# An antibody Fv against the Cys-Pro-Trp-Cys face of a glutaredoxin

A tryptophan sits between the two cysteines of a Cys-Pro-Trp-Cys motif, near the start of a helix, with charged residues on either side. This is the site on our target, a glutaredoxin family protein from Verrucomicrobiota.

Target: MKEKPIVYVKSGCPWCIEAEAYLKKKGIEYTVKEVRSDPAAMAEMVEISGQSKAPTMKLGGAVLADFGVEELVPFLAEQGVS

Starting Fv: VH: QVQLKQSDAELVKPGASVKISCKASGYTFTSSGMHWVKQKPEQGLDWIGYIQKYFDLIKYNEKFKDKVTLTADKSSSTASMHLNSLTSEDSAVYFCKRLGPYGSYWGQGTTLTVSS VL: DILMTQSHKFMSTSVGDRVSITCKASQDIDDDIAWYQQKPGRSPKVLIYSASNRHTGVPDRFTGSGSGTDFTLTISNVQSEDLTDYFCQQEGYIPETFGVGTKLELK

In silico complex, binder last:
């Protein structure tokens, strides 16, 4: 069974809002971690990606940091998520 | 390369409606939303709103929610902004812009003049 | 709404000088700021995105710096074509908001 993506987001961020809208439109289930109000989530995002910008996605062993939908689409395809 | 081509300047009477269009090329139209910005010489720039219709996402600045309707048509790769009940306060230059991975790309602007 | 404050509407300089234009956000916006140049009758031209990255084709004399709330656009070796308007924009929150601009003029 394929792991759900974890999406690290900053509340109010337009890139994050667009990324979530895309995932919902495609019917892709995911877990969200909000990093502005949760220091542990911020620390986790920094640990896995080496940087503090959102949105950042972890999918299994792969990480896509600081992305837009144009980068998200090929990343999901490479990981076998449609 | 990314290009945003806006419709020509408009001179209209108070109370009318107008449509300003923005034709996109150089990227996948349905994968990137379109922002709209108003510029008045003495008041600077105001963000009007954002449309990503294909992700079911339309956002309006509260200042403009009753003035503006945003639409998009993928067959023509065109985003449009409809302004209603025009007054002299709507006279401005209107820009479409796309927020890309390496900064924003702006249309050339459409001048709207509302004159009696 | 996040207020973007440029403290100077006008700044005087000479060709060849170094000038710094500042922009302060009313809350932390990380590095989600863009800097624009705009000549009269033209659309804004992006100079800097994400606080410090030069857009393609922007000369090296334009440098962006800062993070959080305090940001600076520095123009080294000012050229005559640089004597125009500059403004900042935060892109980290909806609604996006803009500084009122700084006009760079000849001393």
């Amino acid at each position: 069974m394929k792991e759900k993506p974890i999406v690290y987001v900053k509340s109010g961020c337009p890139w994050c809002i667009e990324a979530e809208a895309y995932l919902k439109k495609k019917g892709i289930e995911y877990t969200v971690k909000e990093v502005r109000s949760d220091p542990a989530a911020m620390a986790e995002m920094v640990e896995i990606s080496g940087q503090s910008k959102a949105p950042t996605m972890k999918l299994g062993g792969a990480v896509l940091a600081d992305f837009g939908v144009e980068e998200l689409v090929p990343f999901l395809a490479e990981q076998g998520v449609s | 390369q990314v290009q945003l081509k806006q419709s020509d300047a408009e001179l209209v009477k108070p109370g009318a409606s107008v449509k300003i269009s923005c034709k996109a090329s150089g990227y996948t139209f349905t994968s990137s939303g379109m922002h709209w910005v108003k510029q008045k010489p003495e008041q600077g720039l105001d963000w009007i709103g954002y449309i990503q219709k294909y992700f079911d996402l339309i956002k309006y600045n509260e200042k403009f929610k009753d003035k503006v309707t945003l639409t998009a048509d993928k067959s023509s790769s065109t985003a449009s902004m409809h302004l209603n009940s025009l007054t002299s306060e709507d006279s401005a230059v209107y820009f479409c812009k796309r927020l890309g991975p390496y900064g924003s790309y702006w249309g050339q602007g459409t001048t709207l003049t509302v004159s009696s | 709404d996040i207020l973007m404050t440029q403290s100077h509407k006008f700044m005087s300089t000479s060709v060849g000088d170094r000038v710094s234009i500042t922009c302060k956000a009313s809350q932390d916006i990380d590095d989600d700021i863009a800097w624009y140049q705009q000549k009269p009758g033209r659309s804004p031209k992006v100079l800097i995105y994400s606080a410090s990255n030069r857009h393609t084709g922007v000369p090296d004399r334009f440098t962006g710096s800062g993070s959080g709330t305090d940001f600076t656009l520095t123009i080294s070796n000012v050229q005559s074509e640089d004597l125009t308007d500059y403004f900042c924009q935060q892109e980290g929150y909806i609604p996006e908001t803009f500084g009122v601009g700084t006009k760079l003029e000849l001393k």

The structures are computed, and every effect described here comes from a model's assessment of the interface, with nothing measured. Numbering runs sequentially along each chain. Binder residues carry HC or LC for heavy or light chain, and residues without a prefix belong to the target.

At the start, the tryptophan, W15, lies against HC L99, and its neighbour P14 against LC I94. HC F55 and HC L57 cover the helix around A21, while HC G33 and HC Y50 hydrogen-bond to E18. HC D56 pairs with K25 and HC R98 with E70, and three aspartates of CDR-L1 face K10, R36 and K53. Each mutant is compared with the reference, the best design up to that point.

## The heavy chain at E18 and E70

HC S32N, in CDR-H1, is predicted to strengthen binding. The serine only grazes E18, whereas the asparagine rests against E70. A slightly longer polar side chain probably suits the approach to that carboxylate. This mutant becomes the reference.

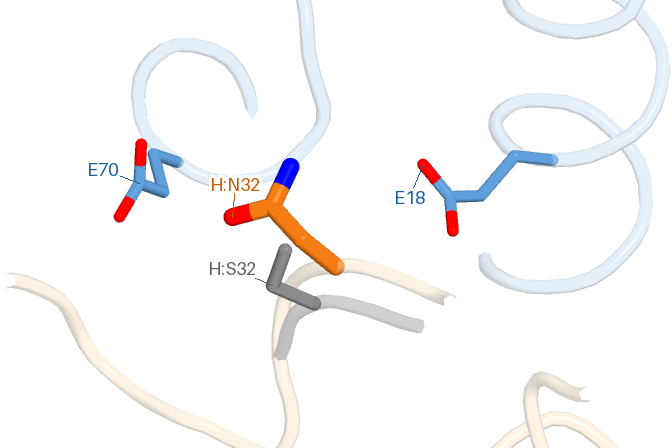
HC S32N near E18 and E70, with the old side chain in gray, the new one in orange and target residues in blue. Dashes in these pictures mark polar contacts in a single prediction; the discussion ignores those that don't recur across predictions.

Combining HC Y27H in CDR-H1 with HC R98Y in CDR-H3 is predicted to weaken binding greatly. HC Y27 brushes E70 and HC R98 forms a salt bridge with it, but the mutant cannot be placed reliably on the target. Loss of the charge pair is a plausible cause, though the two mutations cannot be separated.

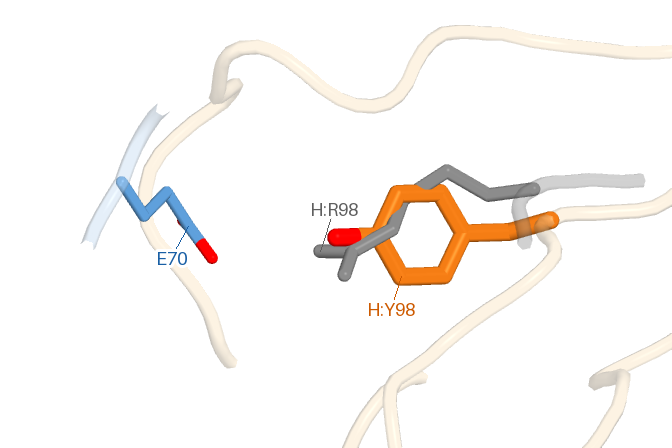
HC R98Y beside E70, with the mutant superposed on the earlier pose.

HC G33D in CDR-H1 with HC F55L in CDR-H2 also brings a large predicted weakening, and leaves the pose uncertain. In the reference, the glycine backbone bonds to E18 and the phenylalanine spans E18, A21, Y22 and V69. An aspartate could repel E18, and a leucine would cover less surface, so either may be responsible.

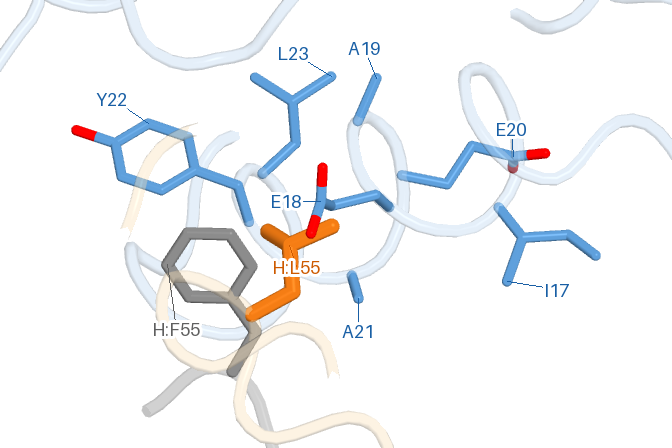
HC F55L along the target helix from I17 to L23, superposed on the earlier pose.

## CDR-L3 and R36

LC Y93D is predicted to weaken binding. The tyrosine lies against R36, while the aspartate settles on G12. The salt bridges from LC D30 and LC D32 to R36 disappear, as does the contact of LC E91 with W15. Adding an acid near an arginine sounds attractive, but this one seems to disrupt the pairs already there.

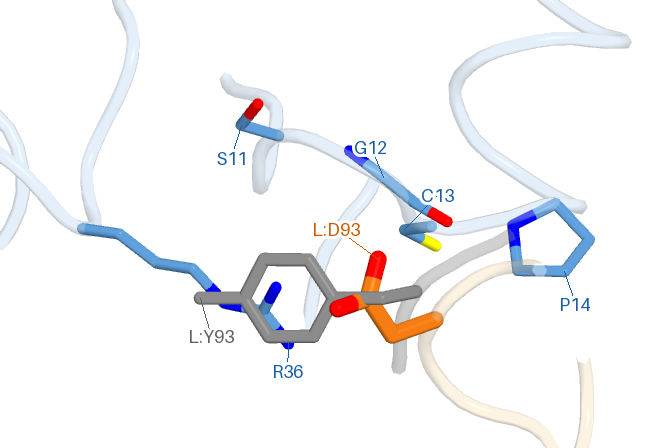
LC Y93D with R36 and the stretch from S11 to P14.

With HC G100L in CDR-H3 added to LC Y93D, the prediction is again for weaker binding than the reference. The leucine, like the glycine, hardly reaches W15. The aspartate again lies on G12 and the same two bridges to R36 are lost, while HC S31 replaces HC N32 against E70.

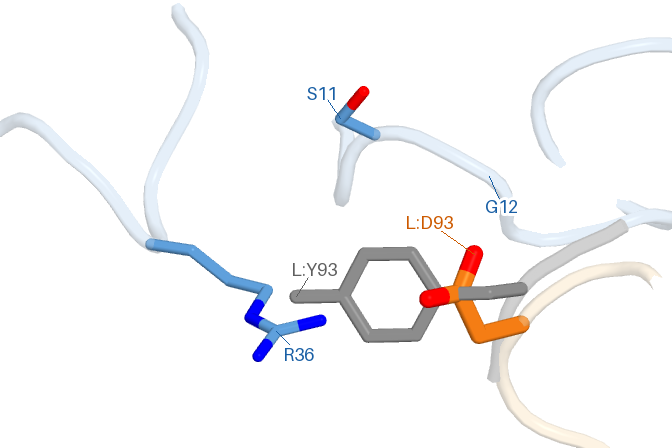
LC Y93D with S11, G12 and R36.

LC G92K is expected to weaken binding severely. The glycine backbone hydrogen-bonds to R36 and to the backbone of C13, and with lysine there the model finds no convincing pose. A long cation probably fits poorly in so close an approach, particularly with K10, R36 and K53 nearby.

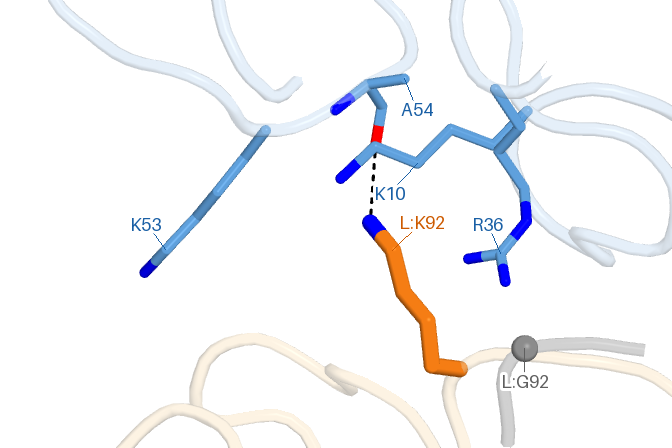
LC G92K with K10, R36, K53 and A54.

## The acidic patch of D66, E70 and E71

HC P101K, in CDR-H3, is predicted to strengthen binding. The proline has no consistent partner, whereas the lysine just reaches D66 and E71. These contacts are light, so the benefit may come from general charge complementarity or from freeing the backbone of proline's constraint. The lysine is carried forward.

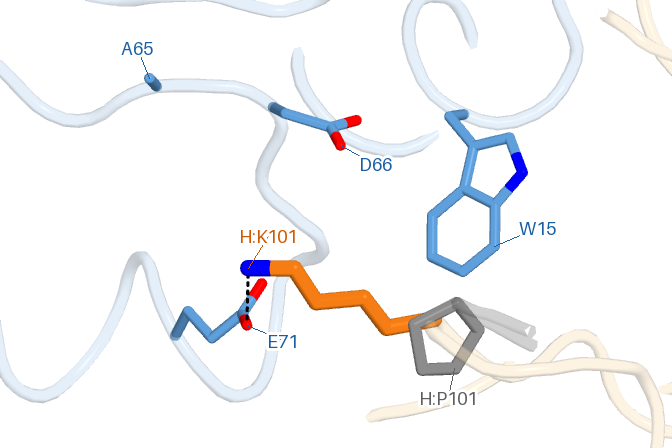
HC P101K with W15, A65, D66 and E71.

Weaker binding is predicted for HC R98M, in the same loop. Methionine keeps much of the arginine's length but none of its charge, and the salt bridge to E70 goes with nothing in its place. This isolates the position and suggests that the charge is useful.

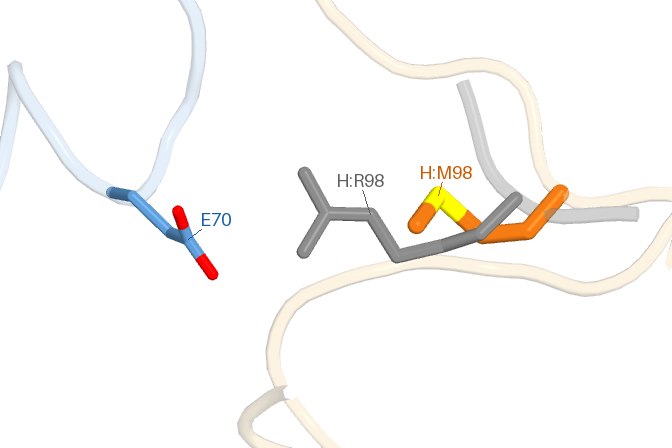
HC R98M beside E70.

HC Y27K, in CDR-H1, is likewise predicted to weaken binding. The tyrosine's faint contact with E70 is lost and the lysine finds no partner. HC R98 also loses its bridge to E70, so the ring may help hold the neighbouring loops in position.

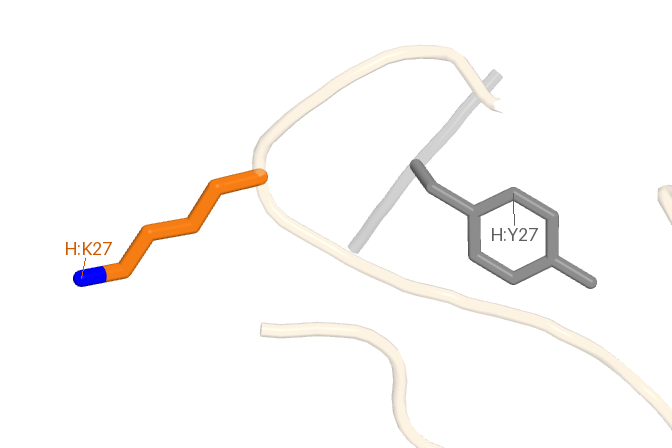
HC Y27K, with the earlier binder superposed on the new pose and no target residue close enough to draw.

## P14, W15 and the adjoining helix

The pair HC L99Y and LC Y93N, one in each CDR3, weakens predicted binding. The leucine covers both P14 and W15, but its replacement touches only W15. The asparagine bonds to the backbone of S11, giving up the tyrosine's packing and hydrogen bond with R36. Either loss could matter.

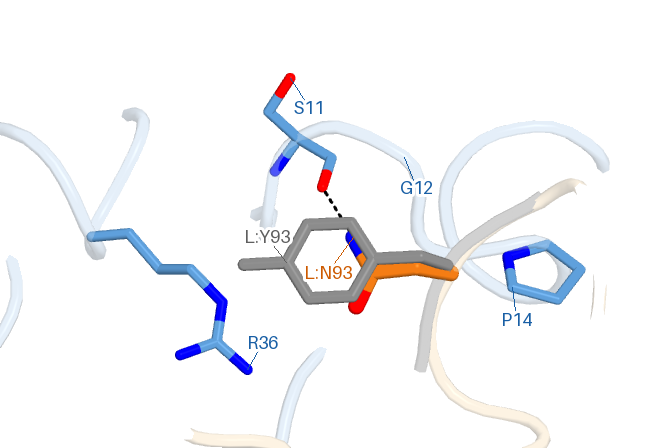
LC Y93N with S11, G12, P14 and R36.

HC G33D with LC G92I is predicted to weaken binding drastically, and no dependable pose emerges. Both replace glycines whose backbones bond to the target, at E18 and R36 respectively. Crowding is a reasonable guess, though neither mutation is tested alone.

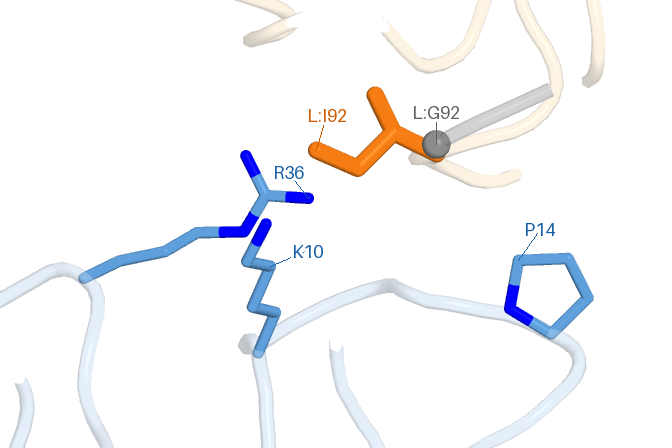
LC G92I with K10, P14 and R36, superposed on the earlier pose.

For HC Q52R, in CDR-H2, the model predicts weaker binding. The glutamine scarcely meets E18, while the arginine packs against it and forms a salt bridge. However, HC G33 loses its bond to E18 and HC D56 lets go of K25. The new pair apparently costs more in rearrangement than it returns.

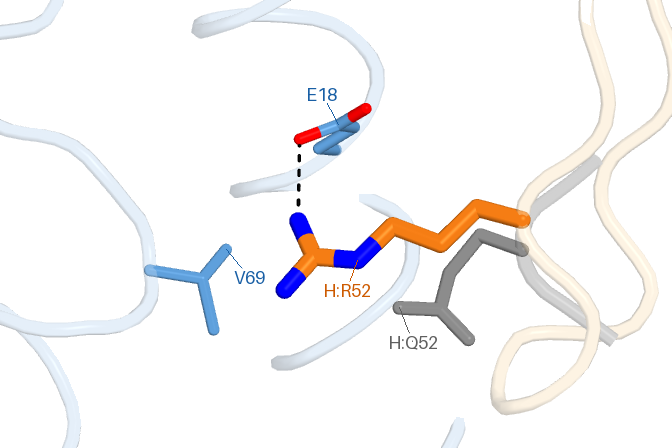
HC Q52R with E18 and V69.

HC L57I, further along CDR-H2, is predicted to weaken binding sharply. Leucine touches both I17 and A21, whereas isoleucine keeps only I17, and HC D56 again leaves K25. Branching next to the backbone may spoil the loop's fit on the helix, although the contacts hardly account for so large an effect.

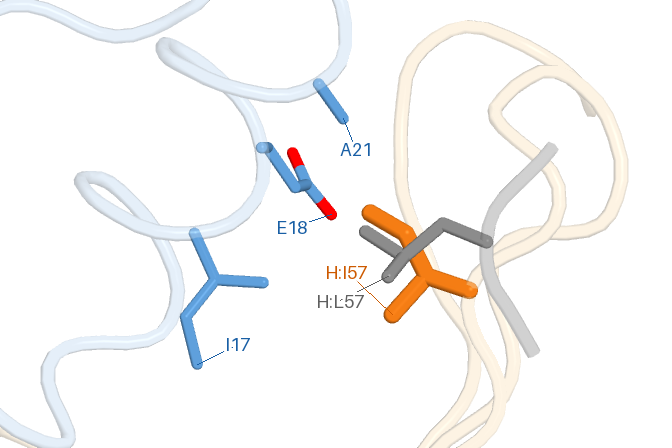
HC L57I against I17, E18 and A21.

LC I94V, in CDR-L3, leaves predicted binding essentially unchanged. Valine preserves the backbone bond to G12 and the packing on P14, and also touches I17. The smaller hydrophobe seems to do the same job, and the reference keeps its isoleucine.

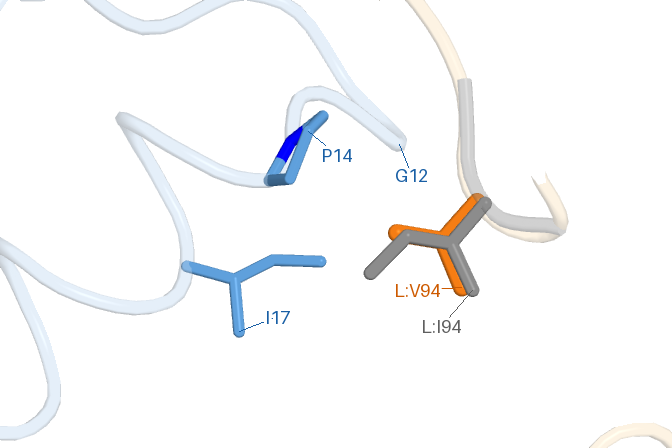
LC I94V with G12, P14 and I17.

## The loops on either side of W15

Together, HC G100T and HC Y102R in CDR-H3 are predicted to strengthen binding. Where the glycine only skims W15, the threonine makes a backbone hydrogen bond to it. HC K101 now packs on W15 and bonds to the backbone of A54. The arginine, like the tyrosine before it, has no stable contact, though its charge may suit the acidic patch. The credit cannot be divided, and both enter the reference.

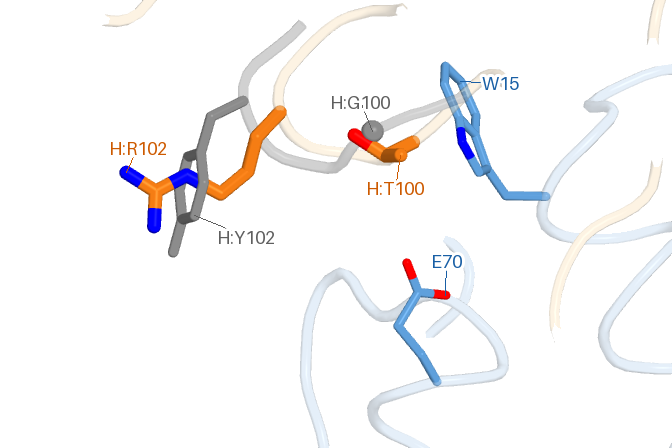
HC G100T and HC Y102R with W15 and E70.

LC Y93E makes no appreciable difference to predicted binding and is not kept. The glutamate moves onto G12, giving up the tyrosine's contacts with R36, and LC G92 loses its bond to R36 too. Unlike aspartate in an earlier reference, it costs no CDR-L1 salt bridges, which may explain why it is tolerated.

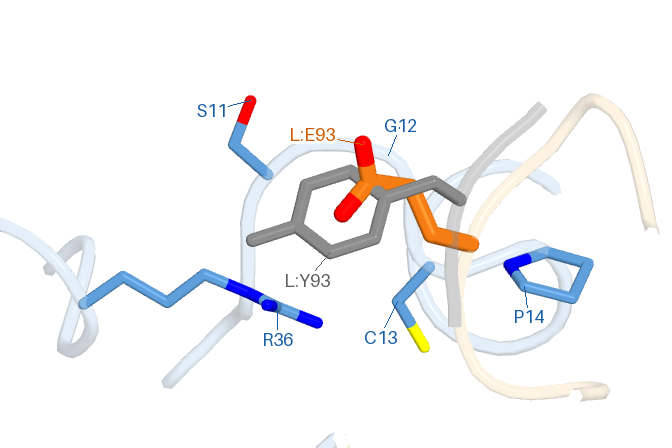
LC Y93E with R36 and residues S11 to P14.

HC D56G in CDR-H2 with LC G92A in CDR-L3 is also predicted to bind about as well as the reference, which stands. The bridge to K25 goes, and the alanine merely brushes G12, C13 and P14 in place of the glycine's backbone bonds. HC T100 and HC K101 gain contacts with E70, perhaps in compensation. A methyl group can evidently fit at LC 92, and the K25 bridge looks dispensable in this combination.

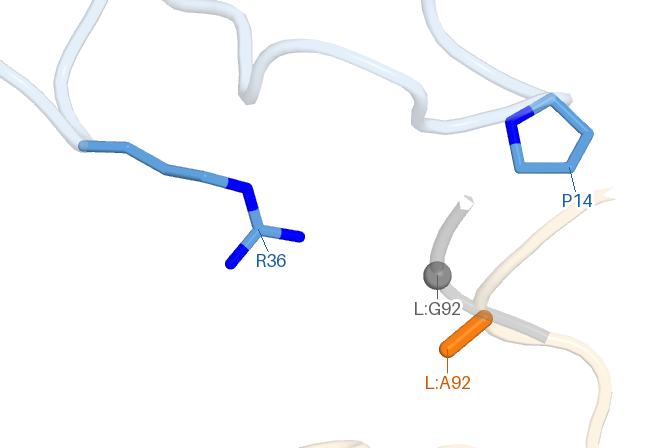
LC G92A with P14 and R36.

HC S31I in CDR-H1 with LC I94M in CDR-L3 is predicted to strengthen binding. The serine barely reaches E18, V69 and E70, whereas isoleucine packs against V69 and E70. Methionine stays on P14 but loses the backbone bond to G12. Elsewhere, HC T100 and HC K101 engage E70, and LC D32 meets W15. Added nonpolar contact at V69 is an appealing explanation, but it is not isolated. Both mutations are kept.

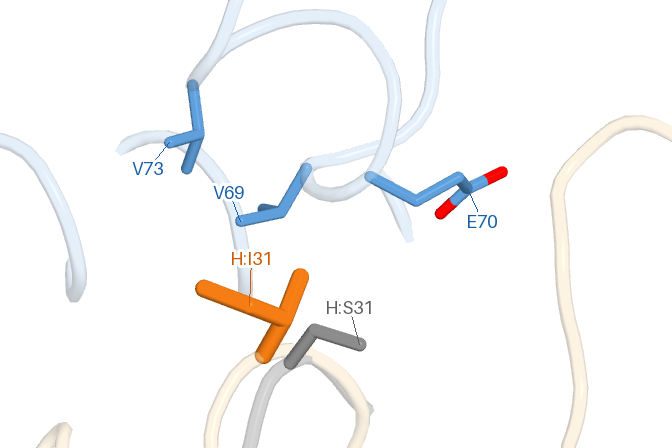
HC S31I with V69, E70 and V73.

## The whole interface

This last mutant is the best design overall, with a confidently modelled interface and much stronger predicted binding than the starting Fv. It carries HC S31I, HC S32N, HC G100T, HC P101K, HC Y102R and LC I94M.

Final Fv: VH: QVQLKQSDAELVKPGASVKISCKASGYTFTINGMHWVKQKPEQGLDWIGYIQKYFDLIKYNEKFKDKVTLTADKSSSTASMHLNSLTSEDSAVYFCKRLTKRGSYWGQGTTLTVSS VL: DILMTQSHKFMSTSVGDRVSITCKASQDIDDDIAWYQQKPGRSPKVLIYSASNRHTGVPDRFTGSGSGTDFTLTISNVQSEDLTDYFCQQEGYMPETFGVGTKLELK

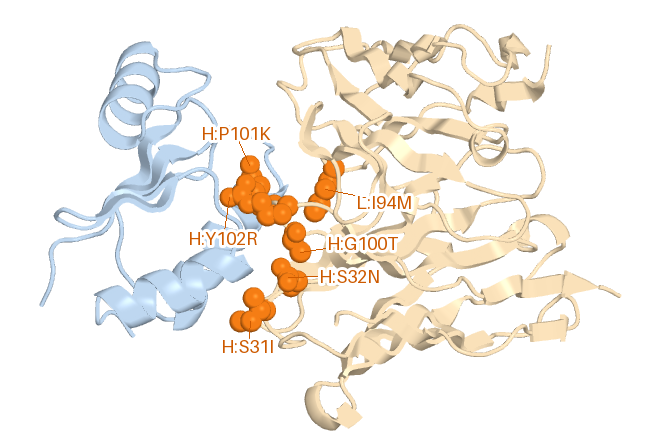
The final complex, with the target in pale blue, the binder in pale orange and side chains that differ from the start as orange spheres.

The predictions favor a binder that surrounds P14 and W15, using leucine at HC 99, threonine and lysine at HC 100 and HC 101, and an aliphatic side chain or methionine at LC 94. Along the helices they favor phenylalanine at HC 55, leucine at HC 57 and isoleucine at HC 31, covering I17, A21, Y22 and V69.

They also favor matching the two charged flanks. In the final model, HC K101 pairs with D66, HC R102 with D66 and E71, and HC N32 hydrogen-bonds to E70. Arginine is preferred to methionine at HC 98, although its bridge to E70 is absent from that model. On the basic flank, LC D30 pairs with K10 and R36, and tyrosine or glutamate serves at LC 93.

The models argue against large side chains at LC 92, isoleucine at HC 57, aspartate at LC 93 and replacing HC Y27 with lysine. Glycine remains the safer choice at HC 33. A new charge seems to help where it reaches unpaired target residues, and is best avoided where it displaces the existing bonds to E18 or R36.